Reading the interface between a minibinder and a DNA repair methyltransferase

The target is methylated-DNA--[protein]-cysteine S-methyltransferase, from a family that repairs DNA by moving a stray methyl group onto one of its own cysteines. The binding site combines several helices and neighboring loops, with hydrophobic side chains interspersed among charged ones.

The target sequence, which may be one domain of the protein, is: MRCREVEALWDELRGEGMPSLRQAVKMHLRNCPPCQDLYEEYEGVAYCLSCLEVPEPSCDLAKKIVQHIAEIRQHTRSTPLYLSSLHSPIGRLFVGYNEVRIAYVEIDRRESLEKVRKHIQGRLKREVILKGSLPAWVRRTFSQFFKTWHVDDERVDLSDLTPFEQAALKKAAQIPPGQVRSYMWVAREIGRPKAARAVGQVMARNPLPLLFPCHRVVDSAGKLHNYGYGLEMKARILQMEGYRGASGNNGRL

The starting binder, 64 residues forming two helices, is: MNIESMKIMLKYFDLLELLQFLLDHTKKGSPLYKDNEKDYNELRKTFDKEYKKAYKKYKKEKKQ

Predicted starting complex, target first:
């Protein structure tokens, strides 16, 4: 019985599982000190959680926290977001921006500008004002981006995101164009090694796709998952960046 | 652990995450920051106290 098989079966030592399987796990633990140490830590955590009796948090505390968050977000919402469209090598983009920073990007899904505006207002909790044309600095930002695959931090606005969400997107932006990394890699690199699922949710809900390259993040087998504009679009963007799945030695996309 | 205790434990984690967001988005040392920091520390202390009690009980039973 291998160490990874034992880890999957630790609960057999506690339950009424098959006697032969329980005995096999016990035998491995006697002969494998690293597995014995891990099992003792697991047992300790499982015991503590099973008998943990914390008092319910005060209803007043929860209301206070929600009110403080609403006040902070209301201050952010006092600044309107402008919305315009832009032609790009991957099709039409809808861009949400203020006087100095870009806060939203959406690849056109054949939706009306008004439908996109309402979606952004609901999502970001900011007034969104339609503009007929883009400022020159926004056009230059995207022109430079499609040449370099880079955007200056001063030109993007992540203030509507939590610290965890910002850390995950900023880490994804450090993946070189034409390369990919796993959700697990991102989680480890931001000091949250057990948060790979939450990283996936951040990538799926990224308000600044392209500029923050969630398309460069894949599962541990290299499989393209969870791109809001479809797997074909994700693959197209990766190919434009110079990504070539290793012929014959890729983990199969 | 029963369902109600699990729900309460999850509330602790949710509130601590929200308080961390407030601490990251308020001026360090301001009255609002200090108020949120106090609430964070008290909530965390309450959880850690109960976890330590459970851990001591586990260690005591392990030695028997």
């Amino acid at each position: 019985m291998r160490c990874r098989e034992v880890e999957a079966l630790w609960d057999e030592l506690r339950g009424e599982g098959m006697p032969s399987l329980r005995q096999a796990v016990k035998m491995h633990l006697r002969n494998c000190p690293p597995c014995q140490d891990l099992y003792e830590e697991y047992e300790g955590v499982a015991y503590c959680l099973s008998c943990l009796e914390v008092p319910e948090p005060s209803c007043d505390l929860a209301k206070k926290i929600v009110q403080h968050i609403a006040e902070i977000r209301q201050h952010t919402r006092s600044t309107p977001l402008y919305l315009s469209s832009l032609h790009s090598p991957i099709g039409r983009l809808f861009v949400g921006y203020n006087e100095v920073r870009i806060a939203y990007v959406e690849i056109d899904r054949r939706e009306s500008l008004e439908k996109v505006r309402k979606h952004i207002q609901g999502r970001l909790k900011r007034e969104v004002i339609l503009k007929g044309s883009l400022p020159a600095w926004v056009r230059r930002t995207f022109s430079q981006f499609f040449k370099t695959w880079h955007v200056d931090d001063e030109r993007v606005d992540l203030s509507d995101l939590t610290p965890f969400e910002q850390a995950a997107l900023k880490k994804a932006a450090q993946i070189p164009p034409g390369q990919v990394r796993s959700y697990m890699w991102v989680a480890r690199e931001i000091g949250r090694p057990k948060a790979a699922r939450a990283v996936g949710q951040v990538m799926a809900r990224n308000p600044l796709p392209l500029l923050f390259p969630c398309h460069r993040v894949v599962d541990s087998a290299g499989k393209l998952h969870n791109y809001g504009y479809g797997l074909e679009m994700k693959a197209r963007i990766l190919q434009m960046e110079g990504y070539r799945g290793a012929s014959g030695n890729n983990g199969r996309l | 652990m029963n369902i109600e205790s699990m729900k309460i434990m999850l509330k602790y984690f949710d509130l601590l995450e929200l308080l961390q967001f407030l601490l990251d988005h308020t001026k360090k040392g301001s009255p609002l920051y200090k108020d949120n920091e106090k609430d964070y520390n008290e909530l965390r202390k309450t959880f850690d106290k109960e976890y330590k009690k459970a851990y001591k009980k586990y260690k005591k039973e392990k030695k028997q």

All structures here are computer models, and every effect on binding is predicted from them rather than measured. Each variant is compared with the template, the best design up to that point.

Is the S5D, K11Q variant worse at binding than the template? In the binder's first helix, S5 grazes target L52, while K11 forms a salt bridge with target E56 and rests on P57. Yes, it is predicted to be worse. No reliable bound arrangement emerges. Losing the salt bridge and adding an acid near an acidic loop could both hurt, but their effects cannot be separated.

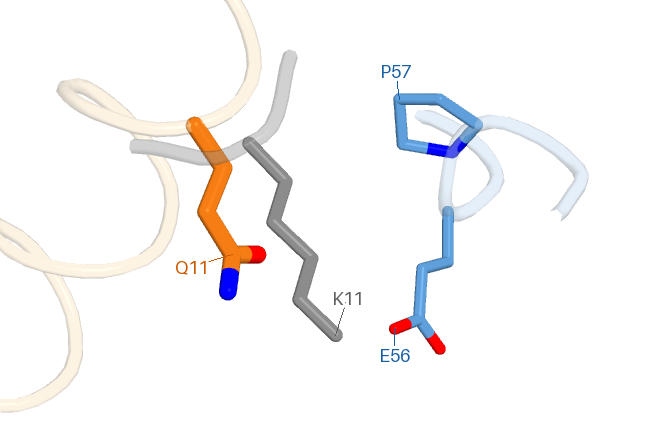
K11Q beside target E56 and P57, with the old side chain gray, the new one orange and target residues blue. Throughout, dashed lines are the polar contacts of just the one model drawn; the text follows the consensus of the predictions, so the two can differ.

Does D24S, at a first-helix position with no consistent target contact, retain, exceed or fall short of the template's binding? It is predicted to retain it, and the template stays. The serine makes a backbone hydrogen bond with target R101, which apparently adds little.

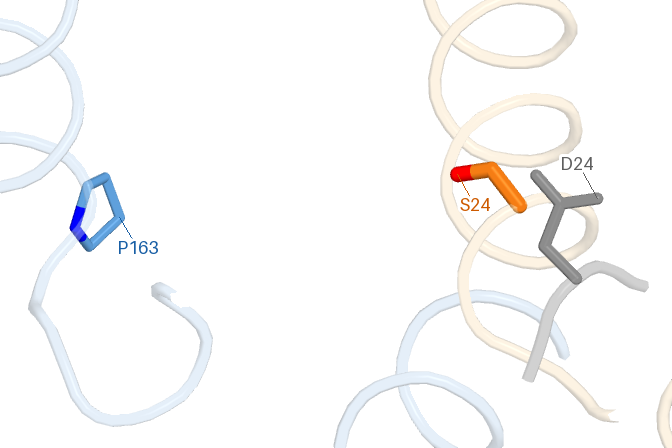
D24S, shown with target P163.

Binder L22, in the first helix, nestles against target I65, H68, I69 and I72. Would L22W bind less well? Yes, less well, according to the prediction. The model cannot place this variant with confidence, perhaps because tryptophan is too bulky for the space leucine fills.

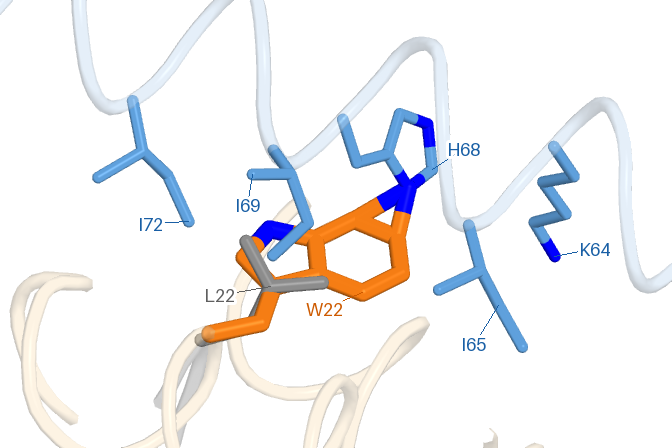
L22W with target K64, I65, H68, I69 and I72.

What's the likely effect of I8S, which replaces a first-helix residue lying against target V54 and E56? Likely no real change, so the template keeps I8. Serine only brushes the target loop from V54 to P57, and binder Y12 loses its hydrogen bond to the backbone of target P55. The isoleucine's packing seems dispensable.

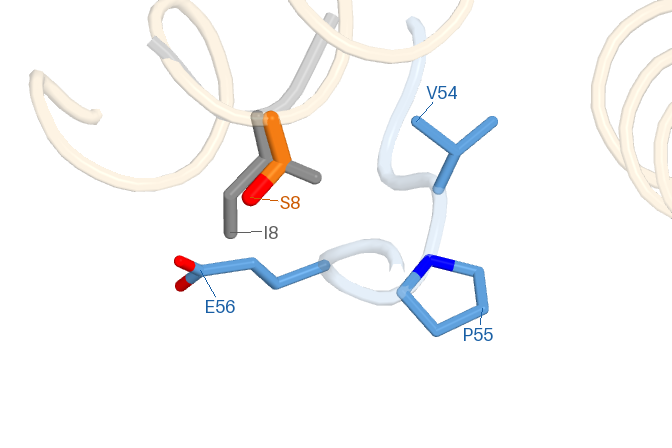
I8S near target V54, P55 and E56, with the old binder laid onto the new pose.

In the second helix, binder L32 touches target H68, and binder L43 touches target L61. Do L32A and L43A together make a weaker binder? Yes, a weaker one is predicted, with no convincing docked structure. Trimming both leucines probably removes useful hydrophobic packing, though either might matter more.

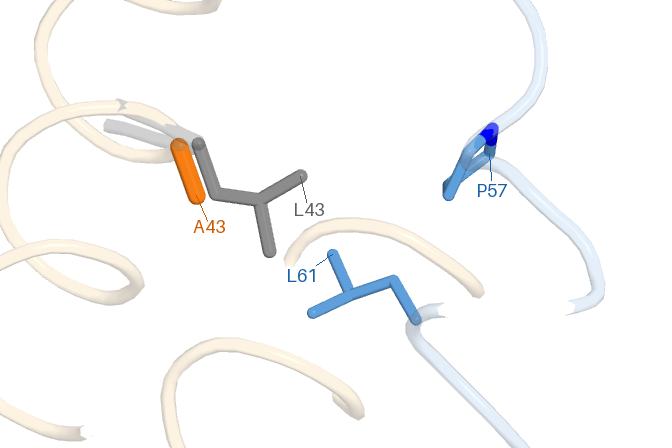
L43A near target P57 and L61, with the variant laid onto the template's pose.

Is the T46W, K62W variant worse at binding? Both positions lie in the second helix, where T46 meets target P55 and K62 pairs with target E43. Yes, it is computed to be worse. Its placement is uncertain, so crowding and a lost salt bridge are only possible explanations.

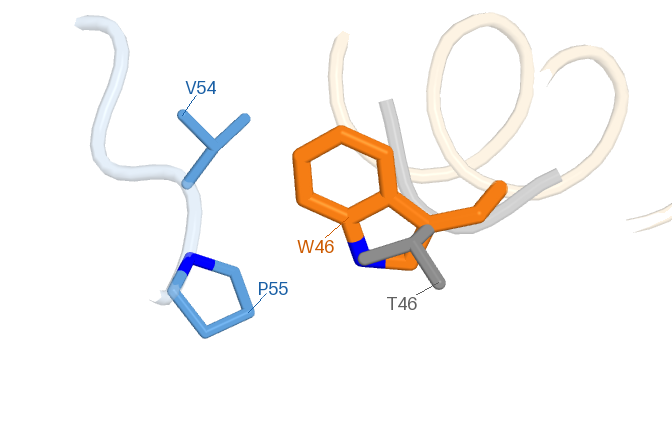
T46W near target V54 and P55, with the variant laid onto the template's pose.

Binder L18 sits in the first helix against target I65 and I69. Does L18G retain, exceed or fall short of the template's binding? It exceeds it by a large predicted margin and becomes the template.

Glycine makes only glancing contact with target I65, I69 and P163. However, binder E17 gains a salt bridge to target R192, and binder F21 reaches target I72 and S159, while hydrogen bonds from binder N36 and Y58 disappear. Removing the side chain may let the first helix settle into a better fit.

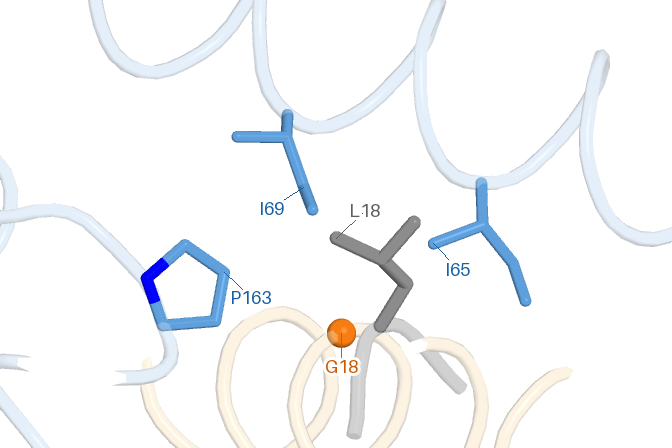
L18G with target I65, I69 and P163.

Would a variant with M9A and L15M bind less well? In the first helix, M9 covers target L49 and L52, and L15 contacts target P57, A62 and I65. No, it is expected to bind better, and both changes carry forward.

A9 only skims the two leucines, while M15 adds target L61 to its partners. Binder S5 and M6 now meet target S50, although binder D35 loses its salt bridge to target K64. Alanine may let the helix's start approach more closely, and flexible methionine may fit its patch better, but neither is tested alone.

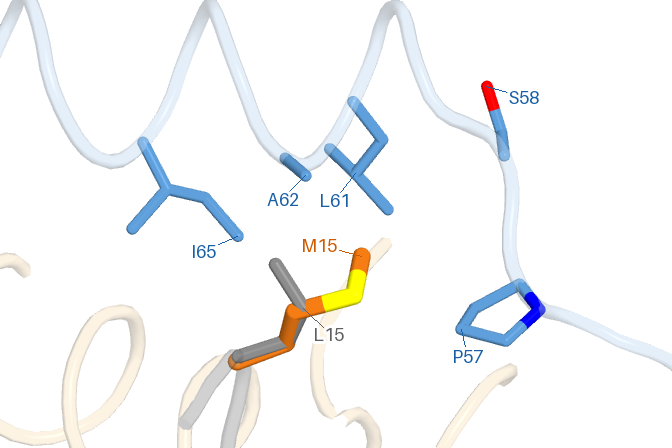
L15M with target P57, S58, L61, A62 and I65.

Binder I8 now rests on target V54. What's the likely effect of I8R? Likely a loss in binding. Arginine touches target V54 and E56 and hydrogen-bonds to the V54 backbone, so the local contacts do not explain the result. Farther away, binder D24 loses a hydrogen bond it has acquired with target Q166, which may reflect a shifted helix.

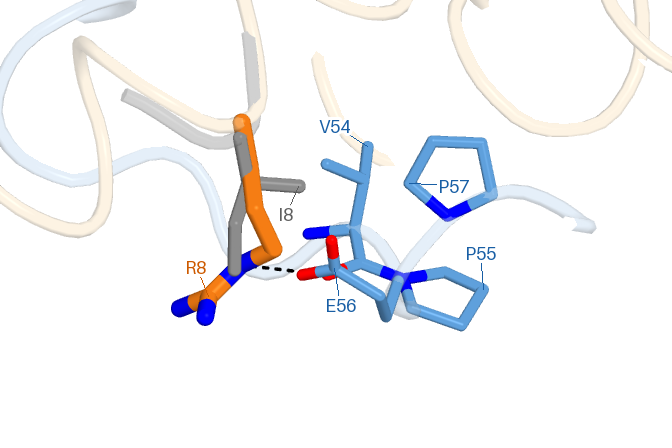
I8R with target V54, P55, E56 and P57.

Binder E50, in the second helix, lies against target V54 and near the similarly charged E53. Does E50F make a weaker binder? Yes, the prediction is weaker binding. Phenylalanine removes the apparent repulsion and contacts target E53, V54 and P55, yet that does not pay off. A large nonpolar ring may be a poor match for this partly charged loop.

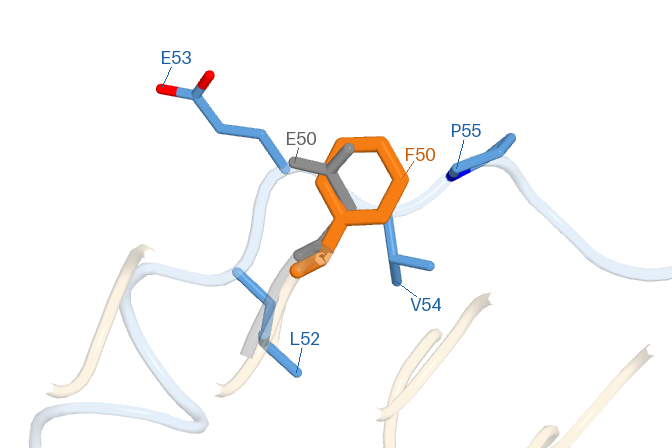
E50F with target L52, E53, V54 and P55.

Is F13I, at a first-helix position touching target L49, G191 and R192, worse at binding than the template? No, it is predicted to be better, and it becomes the template. Isoleucine keeps the same partners, while binder A9 and F47 gain packing against target L49. The smaller side chain plausibly lets its neighbors close in.

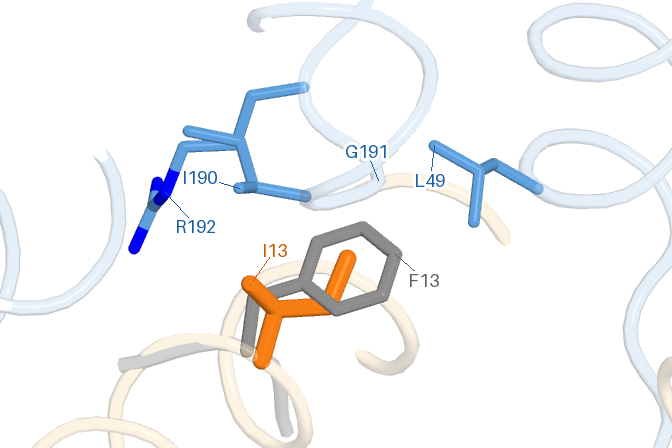
F13I with target L49, I190, G191 and R192.

In the second helix, binder E50 adjoins target E53 and V54, and binder Y51 covers target C48, L49 and L52. Does combining E50Y with Y51W retain, exceed or fall short of the template's binding? It falls far short in the prediction.

Y50 adds target P55 and W51 adds target V45, but binder I13 loses target L49, and binder H25 loses its hydrogen bond to target Q166. The larger rings may disturb the fit elsewhere. That would be consistent with E50F, though neither change is isolated here.

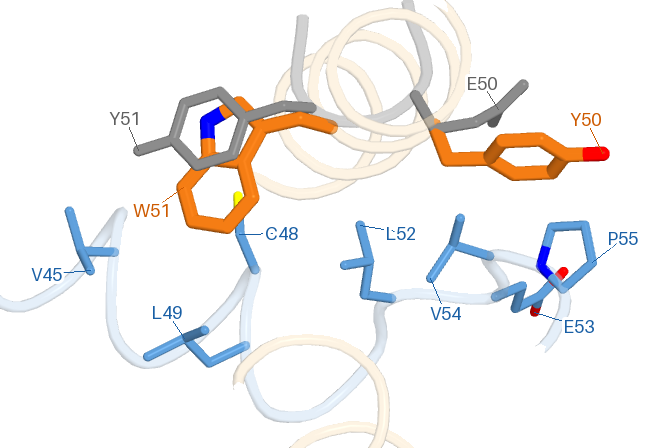
Y51W and E50Y with target V45, C48, L49 and L52 through P55.

Would N2Q bind less well? Binder N2, in the opening loop, makes only faint contact with target S50. Yes, it is predicted to bind far less well. No dependable complex results, and the contacts offer no explanation for so large an effect.

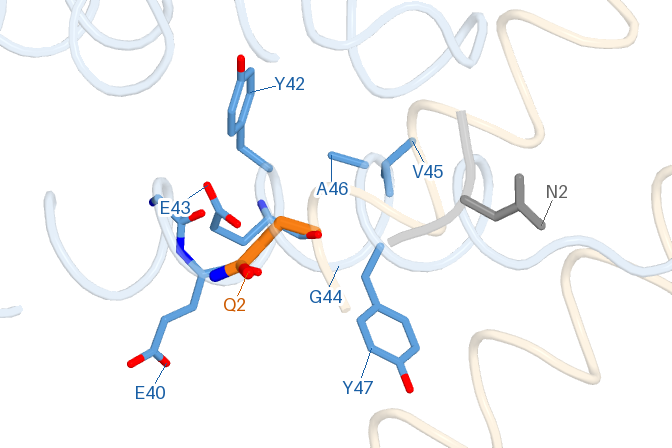
N2Q near target Y39, E40 and Y42 through Y47, with the variant laid onto the template's pose.

What's the likely effect of D14L, where the first-helix aspartate forms a salt bridge with target R192? Likely a large loss in binding. Leucine finds no lasting partner, and neighboring binder I13 loses target L49, G191 and R192. The charge pair appears to hold this stretch of helix in place.

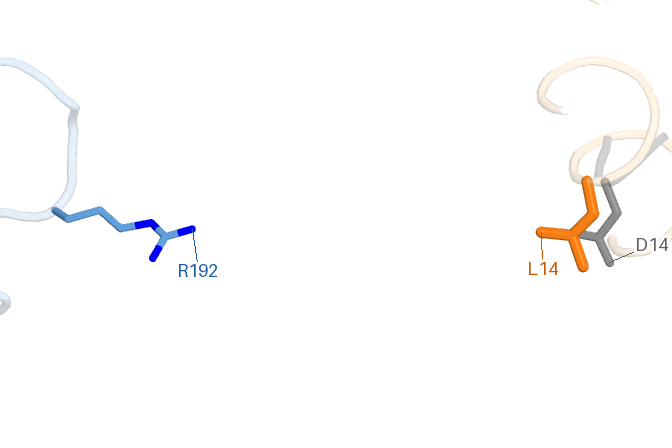
D14L with target R192.

Binder D24 now hydrogen-bonds to target Q166 and pairs with K170, while binder Y51 still covers target C48, L49 and L52. Do D24S and Y51W together make a weaker binder? Yes, a much weaker one is predicted.

S24 trades its partners for a backbone hydrogen bond with target R101, W51 again reaches target V45, and binder E17 loses its salt bridge to target R192. Y51W appears in both heavily penalized pairs, but it cannot take sole blame: D24S is neutral on the starting design, where D24 has no consistent contacts to lose.

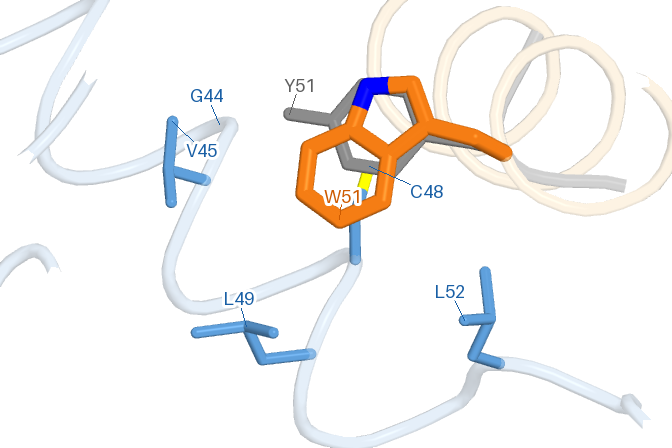
Y51W with target G44, V45, C48, L49 and L52.

The best design carries M9A, F13I, L15M and L18G. It has a confidently modelled interface and is predicted to bind far better than the start.

Its sequence is: MNIESMKIALKYIDMLEGLQFLLDHTKKGSPLYKDNEKDYNELRKTFDKEYKKAYKKYKKEKKQ

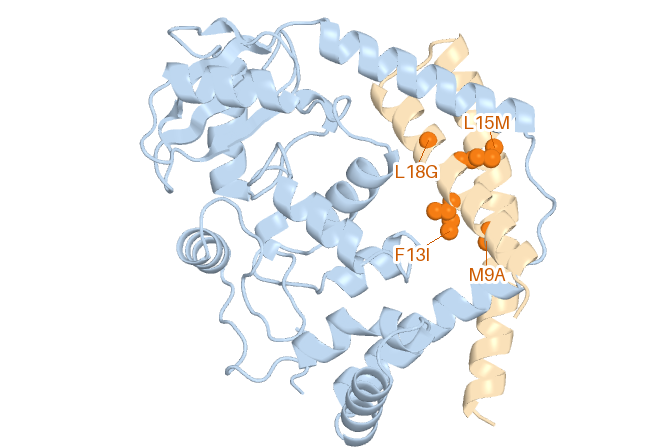
The final complex, with the target pale blue, the binder pale orange and side chains that differ from the start as orange spheres.

For this target, the predictions favor a close fit over added bulk. The binder's first helix does best with glycine at 18, isoleucine at 13, and alanine at 9 together with methionine at 15. Binder F21 and L22 supply hydrophobic packing around target I69, while binder F47 and Y51 cover target L49 and L52.

Around that core, the models favor complementary charges: binder D14 and E17 at target R192, binder K11 at target E56, and binder D24 at target K170, with the clearest evidence for D14. They also favor keeping binder N2 and the leucine pair at 32 and 43. The changes they disfavor include arginine at 8, tryptophan at 22, phenylalanine at 50 and, in the combinations tried, tryptophans along the second helix.